Engineer: The target is the bacterial UPF0301 protein D4R20_02445.

Target sequence: MKLIEPEKGKFLISAPNLGHFFRRTVIYLVEHNENGSVGFVLNKPTKFKISDVVDDFPDFDAEVHLGGPVQTELINFLHKRGDIIDGGYEIENGIFWGGNFEKLKLLAGNKELNSGDFLFFLGYAGWSANQLNDELKTNSWFVNNADKKIVFSRKTENMWQEVLKNMGGEYLLISTFPEDPSVN

Starting minibinder: QRLTPAVRELELEMLDEVYEEAKDEIDDDMREQFKAARDALREDDGYSVSIYRVTDGGRTFILVVVYKRLD

The two are predicted to dock like this:
Amino acid sequence: MKLIEPEKGKFLISAPNLGHFFRRTVIYLVEHNENGSVGFVLNKPTKFKISDVVDDFPDFDAEVHLGGPVQTELINFLHKRGDIIDGGYEIENGIFWGGNFEKLKLLAGNKELNSGDFLFFLGYAGWSANQLNDELKTNSWFVNNADKKIVFSRKTENMWQEVLKNMGGEYLLISTFPEDPSVN
Amino acid sequence: QRLTPAVRELELEMLDEVYEEAKDEIDDDMREQFKAARDALREDDGYSVSIYRVTDGGRTFILVVVYKRLD
């Protein structure tokens, strides 16, 4: 099993003993540099779609997730349509962070977009300088290459287990751990 | 962007989830910070919250920041 360094476009996978908000989470990193890191939790979906949380957003069946506990009112989005949504930041080939929100609303209202190409987040997960590196040293997170199909998957219930299973080796065993420690 | 009340519902759910997971491990000052944040969010649509995990000197604690958002 080779070690994978954190960088934008990678997954962070919480270790099984990590608690609180980040228990059994998969995070897509969108920024990692000397000033810190930013990511979005992929597997905390809500009952709302974007048209439920943004006033005057046209009917658009794209899911809203709890991205993290920092700036809990801040809406971010990931998408595959950098070809028609300008102003975004390309994380890796074909995955974009943000962009022209008014253009997004216009195109959604004209029914020119596939909602499956978009994922919205309320809040984000943030790390200050060196914080993520320190947490990696204490084995709080595992790092793996992202999978575009997983990033945009609407089947999030077993995402943590599936990502670990796909990593193989000792991670496959970890993926089988019960969530309730009393049944170990 | 102009946000609906659904956002406030989700913000309160996030705050409550963090509190419920931490409530028996935090001190009275931190517990009061959670209560104040919850009260602010319930009383005024103009407030929002950020929750950080901070490590200092090998100790980990939670910082709850309430701020006024811009529409």

Analyst: All structures and binding effects here are predictions, not measurements.

Engineer: What do binder replacements V49->D, Y52->W and R53->Y do? V49 pairs backbones with target T72, Y52 rests on target V70, and R53 hydrogen-bonds to target Q131.

Analyst: The variant ranks far lower than the start, which remains the baseline. It has no reliable pose. Aspartate, a poor strand former, may disturb the pairing.

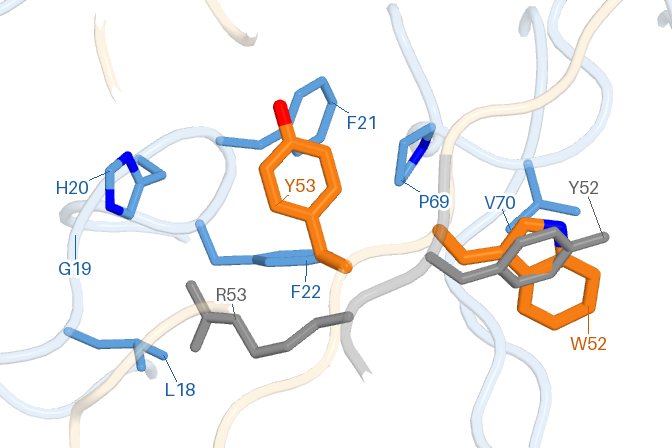
Binder R53->Y and Y52->W near target F21, P69 and V70, with old side chains gray, new ones orange and target residues blue. The close-ups each come from a single predicted structure, whose polar contacts are dashed; the discussion ignores those that don't recur across predictions.

Engineer: What about Q1->M and T55->I? Q1, in the opening loop, touches target F101; T55, on the first strand, has no steady partner.

Analyst: Computed binding goes up, making this the baseline. M1 reaches target V54, I75 and F101, while I55 meets target E135. Methionine plausibly suits that greasy patch better than glutamine, though either replacement could contribute.

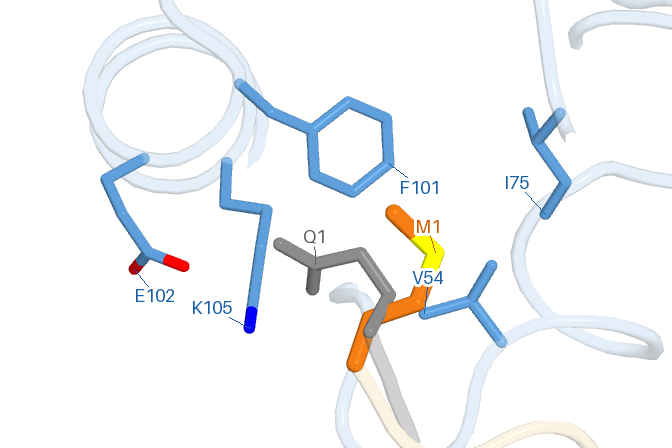
Binder Q1->M beside target V54, I75 and F101.

Engineer: And L10->V with S50->L? Helix residue L10 lies against target T46 and F48; S50 touches target V70 and bonds to target Q71's backbone.

Analyst: That scores far below the baseline. V10 keeps its partners and adds target L122, but L50 loses its hydrogen bond, and binder S48 loses those to target T72 and E73. The strand's lost bonds may be the cost.

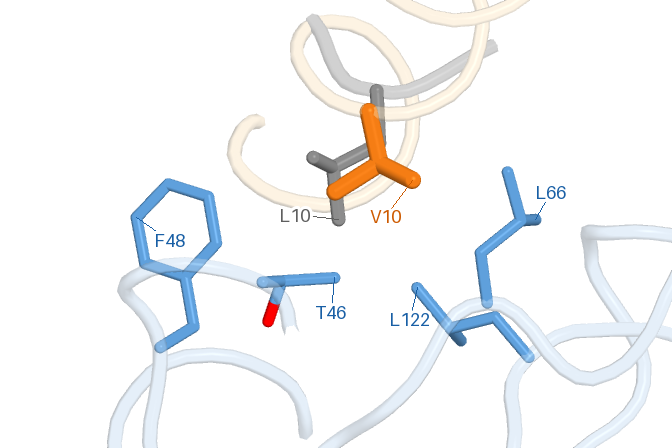
Binder L10->V among target T46, F48 and L122.

Engineer: How do M1->V, R2->K and Y67->H fare? M1 covers the greasy patch, R2 has backbone and salt links to target D55, and Y67, on the second strand, contacts target Q71 and E73.

Analyst: They rank about level, so the baseline stays. K2 preserves both links, V1 loses target I75, and H67 loses target E73. Those losses appear tolerable in this combination.

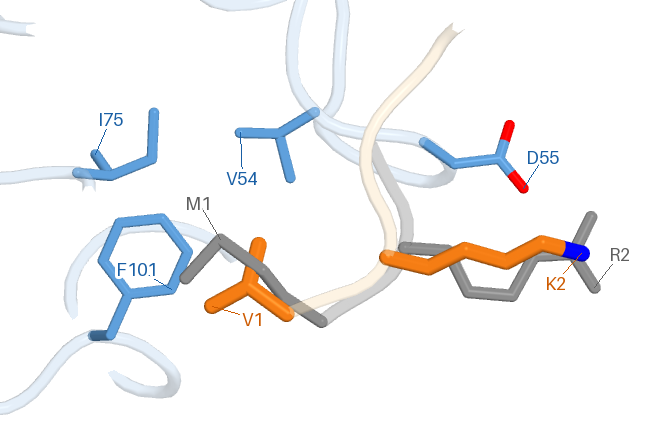
Binder M1->V and R2->K near target V54, D55 and F101.

Engineer: What of L3->E and E25->F? Loop residue L3 leans on target E73 and I75; helix residue E25 hydrogen-bonds to target H20.

Analyst: Computed binding goes down sharply. Neither new residue holds a contact, and the loop loses backbone bonds to target V53 and D55. Glutamate near target E73 may be repelled, and phenylalanine cannot supply E25's hydrogen bond.

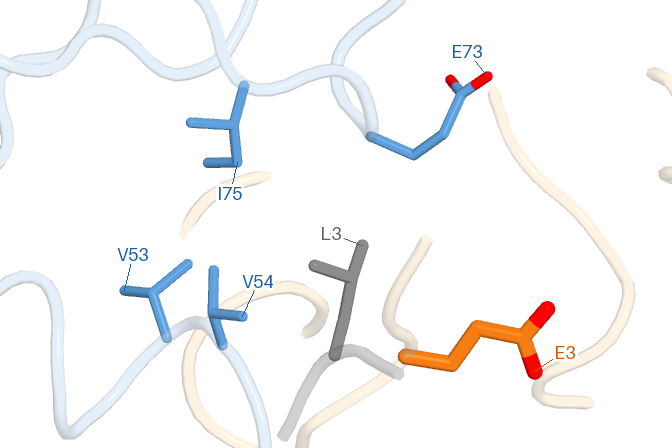
Binder L3->E beside target E73 and I75.

Engineer: And E11->H with I51->Q? E11, on the helix, bonds to target T72 near the like-charged target E73; I51 pairs backbones with target P69.

Analyst: The variant ranks lower. H11 bonds to target T72 and Q51 keeps the pairing, so local contacts don't explain it. Elsewhere, binder E25 loses its bond to target H20.

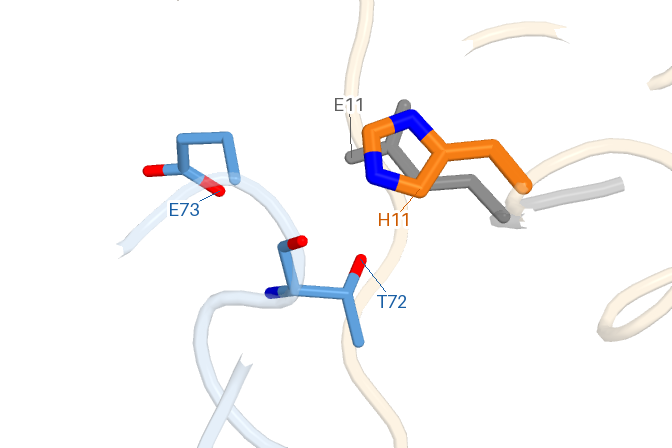
Binder E11->H with target T72 and E73.

Engineer: Suppose M1->L accompanies L3->E? M1 touches target V54, I75 and F101, and L3 touches target E73 and I75.

Analyst: It is far less likely to bind, by the model, and its placement is uncertain. Both variants carrying E3 fall steeply, which suggests the charge is unwelcome without isolating it.

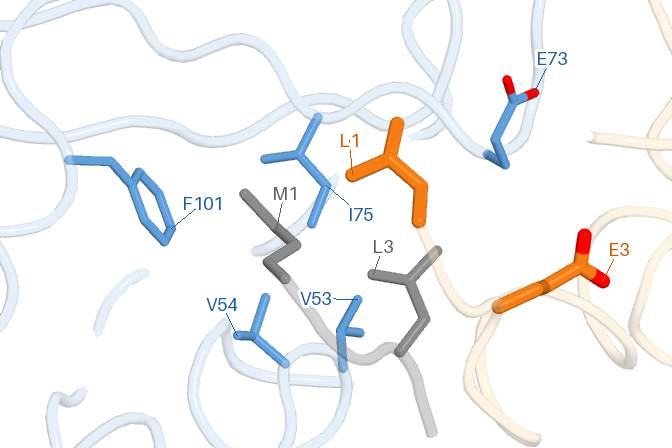
Binder M1->L and L3->E, overlaid on the earlier pose, near target E73, I75 and F101.

Engineer: What happens with A6->G, I51->L and Y67->K? Helix residue A6 touches target F48, I51 pairs with target P69, and Y67 contacts target Q71 and E73.

Analyst: Together they are computed to be very unfavorable. L51 stays paired, but G6 and K67 only graze the target, and binder V49 loses its backbone pairing with target T72. Glycine may loosen the helix, while lysine lacks tyrosine's broad packing face.

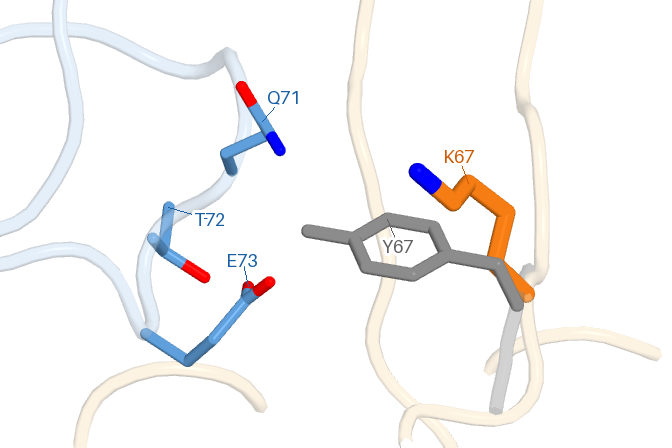
Binder Y67->K near target Q71, T72 and E73.

Engineer: How about A6->V and L10->F? Both old residues touch target F48, and L10 also meets target T46.

Analyst: The pair scores far below the baseline, with no dependable pose. Added bulk may crowd this helix face.

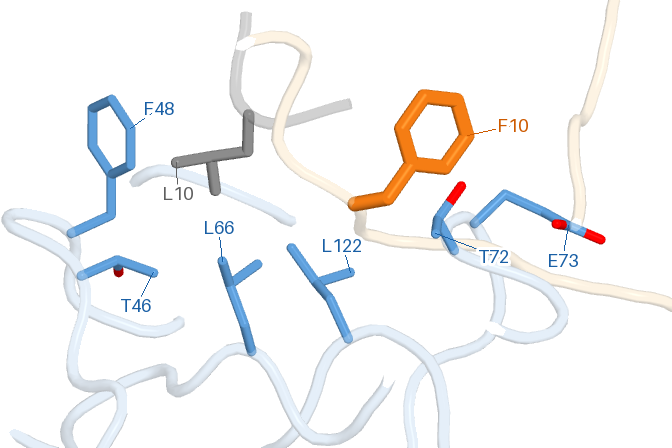
Binder L10->F, overlaid on the earlier pose, among target T46, F48 and L66.

Engineer: And A22->I with S48->V? A22, on the helix, brushes target H20; strand residue S48 hydrogen-bonds to target T72 and E73.

Analyst: Computed binding goes down steeply, and no clear pose emerges. Valine lacks serine's hydroxyl, a possible cause, although the bulkier I22 may also matter.

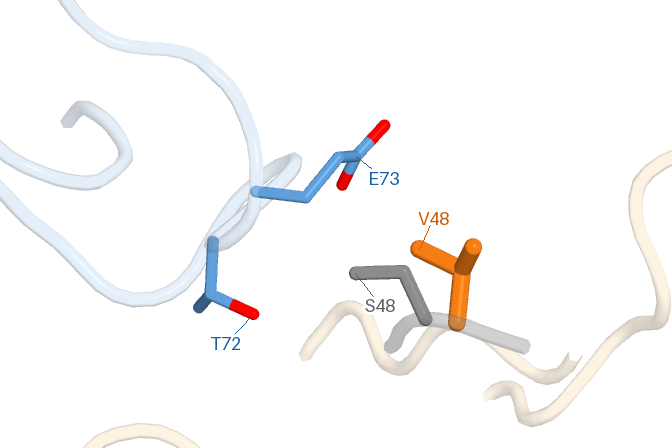
Binder S48->V beside target T72 and E73.

Engineer: What do L10->Y and S50->I give? L10 touches target T46 and F48; S50 contacts target V70 and Q71.

Analyst: A variant that ranks far lower and cannot be placed reliably. It repeats two suspected problems: a ring at binder position 10 and no hydroxyl at 50.

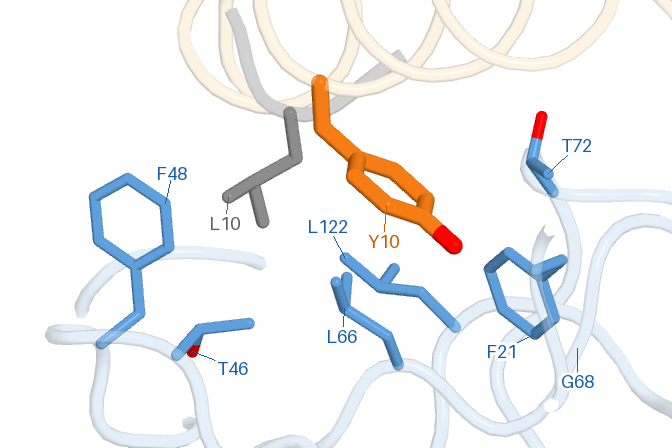
Binder L10->Y among target T46, F48, L66 and L122.

Engineer: What about R2->K, E21->D and V54->W? R2 holds target D55, helix residue E21 engages target H20 and R23, and binder V54, on the first strand, has no steady partner.

Analyst: This scores above the baseline and replaces it. K2 keeps the backbone bond without the salt bridge, D21 keeps E21's contacts, and W54 skims target Q131 and E135. The shorter acid may fit better, but the contacts don't clearly explain the gain.

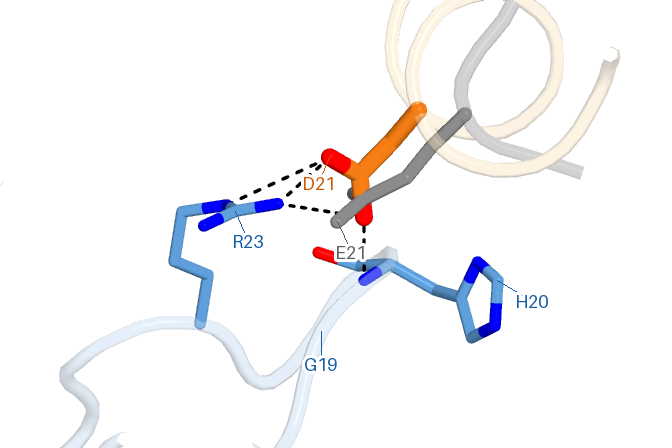
Binder E21->D near target G19, H20 and R23.

Engineer: And E11->Q with R69->K? E11 bonds to target T72 close to target E73, which binder loop residue R69 touches.

Analyst: The pair is computed to be favorable and joins the baseline. Q11 keeps the bond and K69 the contact. Glutamine probably relieves repulsion from target E73, though its effect isn't separated from the lysine's.

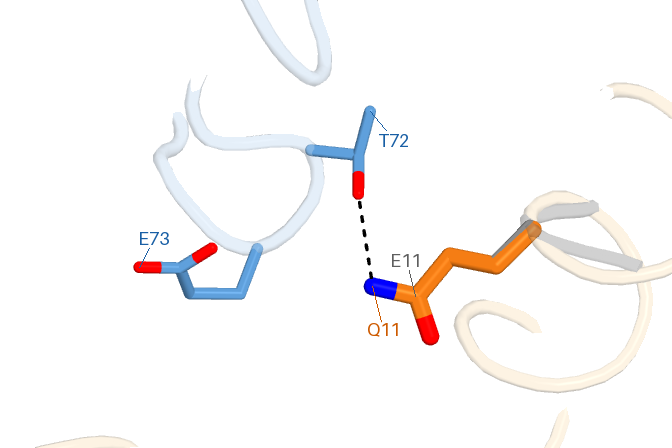
Binder E11->Q beside target T72 and E73.

Engineer: How do Q11->K, D21->E and A22->V compare? Q11 bonds to target T72, D21 holds target H20 and R23, and A22 brushes that histidine.

Analyst: They rank far lower. K11 loses the hydrogen bond, E21 makes only glancing contact, and V22 has no steady partner. Glutamate held on at binder position 21 earlier, so the accompanying replacements may be involved.

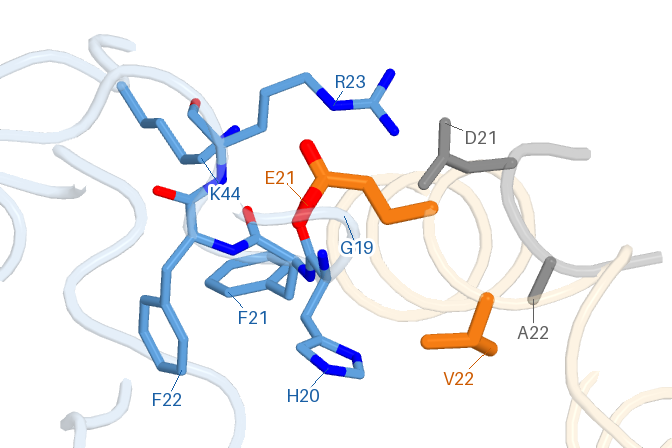
Binder D21->E and A22->V near target H20, F21 and R23.

Engineer: What of L10->A and I51->V? L10 now touches target T46, F48 and L66; I51 pairs with target P69.

Analyst: Computed binding is about unchanged, and the baseline stands. A10 hardly reaches those partners, V51 stays paired, and binder A6 gains target V53. Binder position 10 seems to tolerate shrinking, which casts suspicion on S50->L in the earlier valine variant.

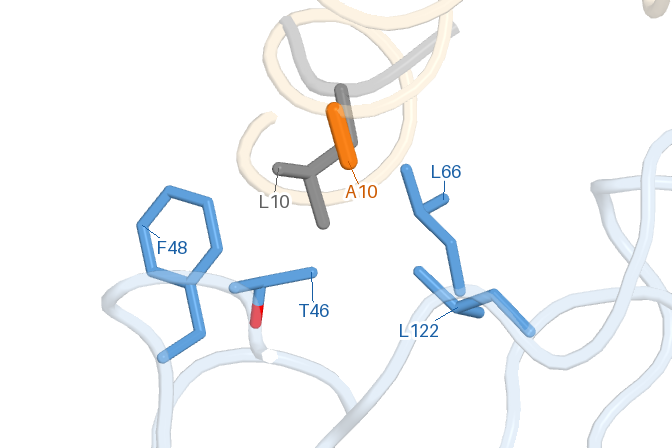
Binder L10->A among target T46, F48 and L66.

Engineer: And K2->W with R53->E? K2 pairs backbones with target D55; R53 contacts target F22 and Q131 and forms a salt bridge with target E135.

Analyst: It scores alongside the baseline and isn't kept. W2 retains the pairing, while E53 touches target F21 and F22 and bonds to the former's backbone. New contacts may offset the lost bridge.

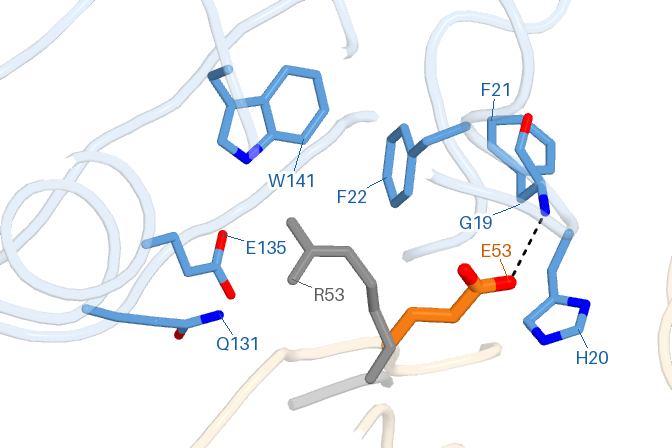
Binder R53->E near target F21, F22 and E135.

Engineer: How about M14->L and R53->Y? M14, on the helix, touches target F21, P69 and T72; R53 meets target F22, Q131 and E135.

Analyst: The rank is much the same, so neither carries forward. L14 keeps only target F21, while Y53 spreads over target H20, F21, F22 and P69, perhaps compensating. Tyrosine here thus seems an unlikely sole cause of the first variant's fall.

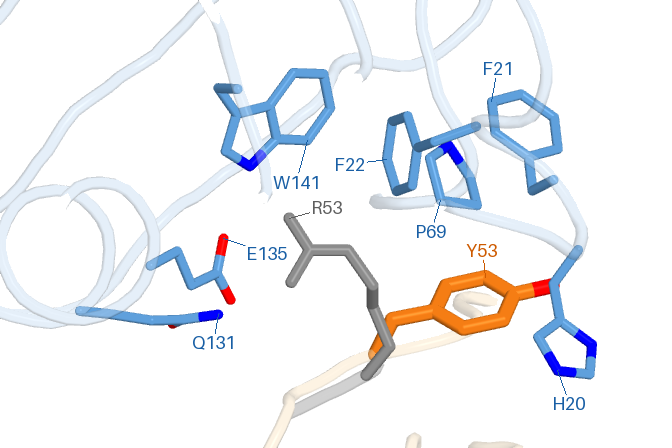
Binder R53->Y beside target H20, F21, F22 and P69.

Engineer: What do A6->R and Q11->R do? A6 touches target F48, and Q11 bonds to target T72.

Analyst: The variant is less likely to bind, by the model. R6 still touches target F48, R11 bonds to target T72's backbone instead, and binder L3 and M14 lose target I75 and T72, respectively. The long side chains may shift the helix.

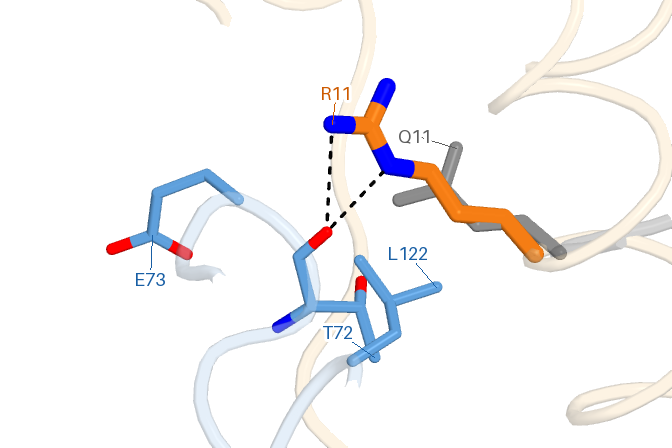
Binder Q11->R near target T72, E73 and L122.

Engineer: Which design is best overall?

Analyst: The one carrying Q1->M, R2->K, E11->Q, E21->D, V54->W, T55->I and R69->K. It ranks far higher than the start, with a confidently predicted interface.

Its sequence: MKLTPAVRELQLEMLDEVYEDAKDEIDDDMREQFKAARDALREDDGYSVSIYRWIDGGRTFILVVVYKKLD

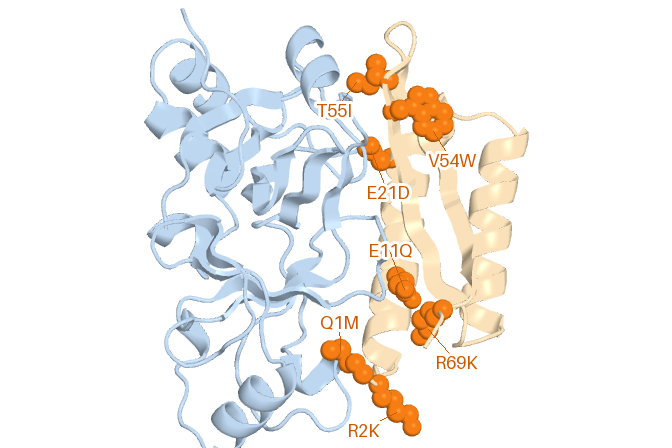
The final complex, with the target pale blue, the binder pale orange and side chains that differ from the start as orange spheres.

Engineer: What does this target want from a binder?

Analyst: Replacements come in groups, so individual preferences are inferred. In the binder's opening loop, the predictions favor hydrophobic M1 and L3 around target I75, with positions 2 and 4 pairing backbones with target D55 and V53. The side chain at 2 can vary.

On the binder's helix, they favor small A6 and a modest aliphatic residue at 10 against target F48, neutral Q11 bonding to target T72, hydrophobic residues at 14 and 18 on target F21, and a short acid at 21 for target H20 and R23.

On the binder's first strand, they favor backbone pairing at 49 and 51 with target T72 and P69, and small hydrogen-bonding serines at 48 and 50, while 53 accepts varied chemistry.

They disfavor combinations with acids at binder positions 3 or 49, rings at 10, histidine, lysine or arginine at 11, larger residues at 22, or hydrophobic replacements for those serines.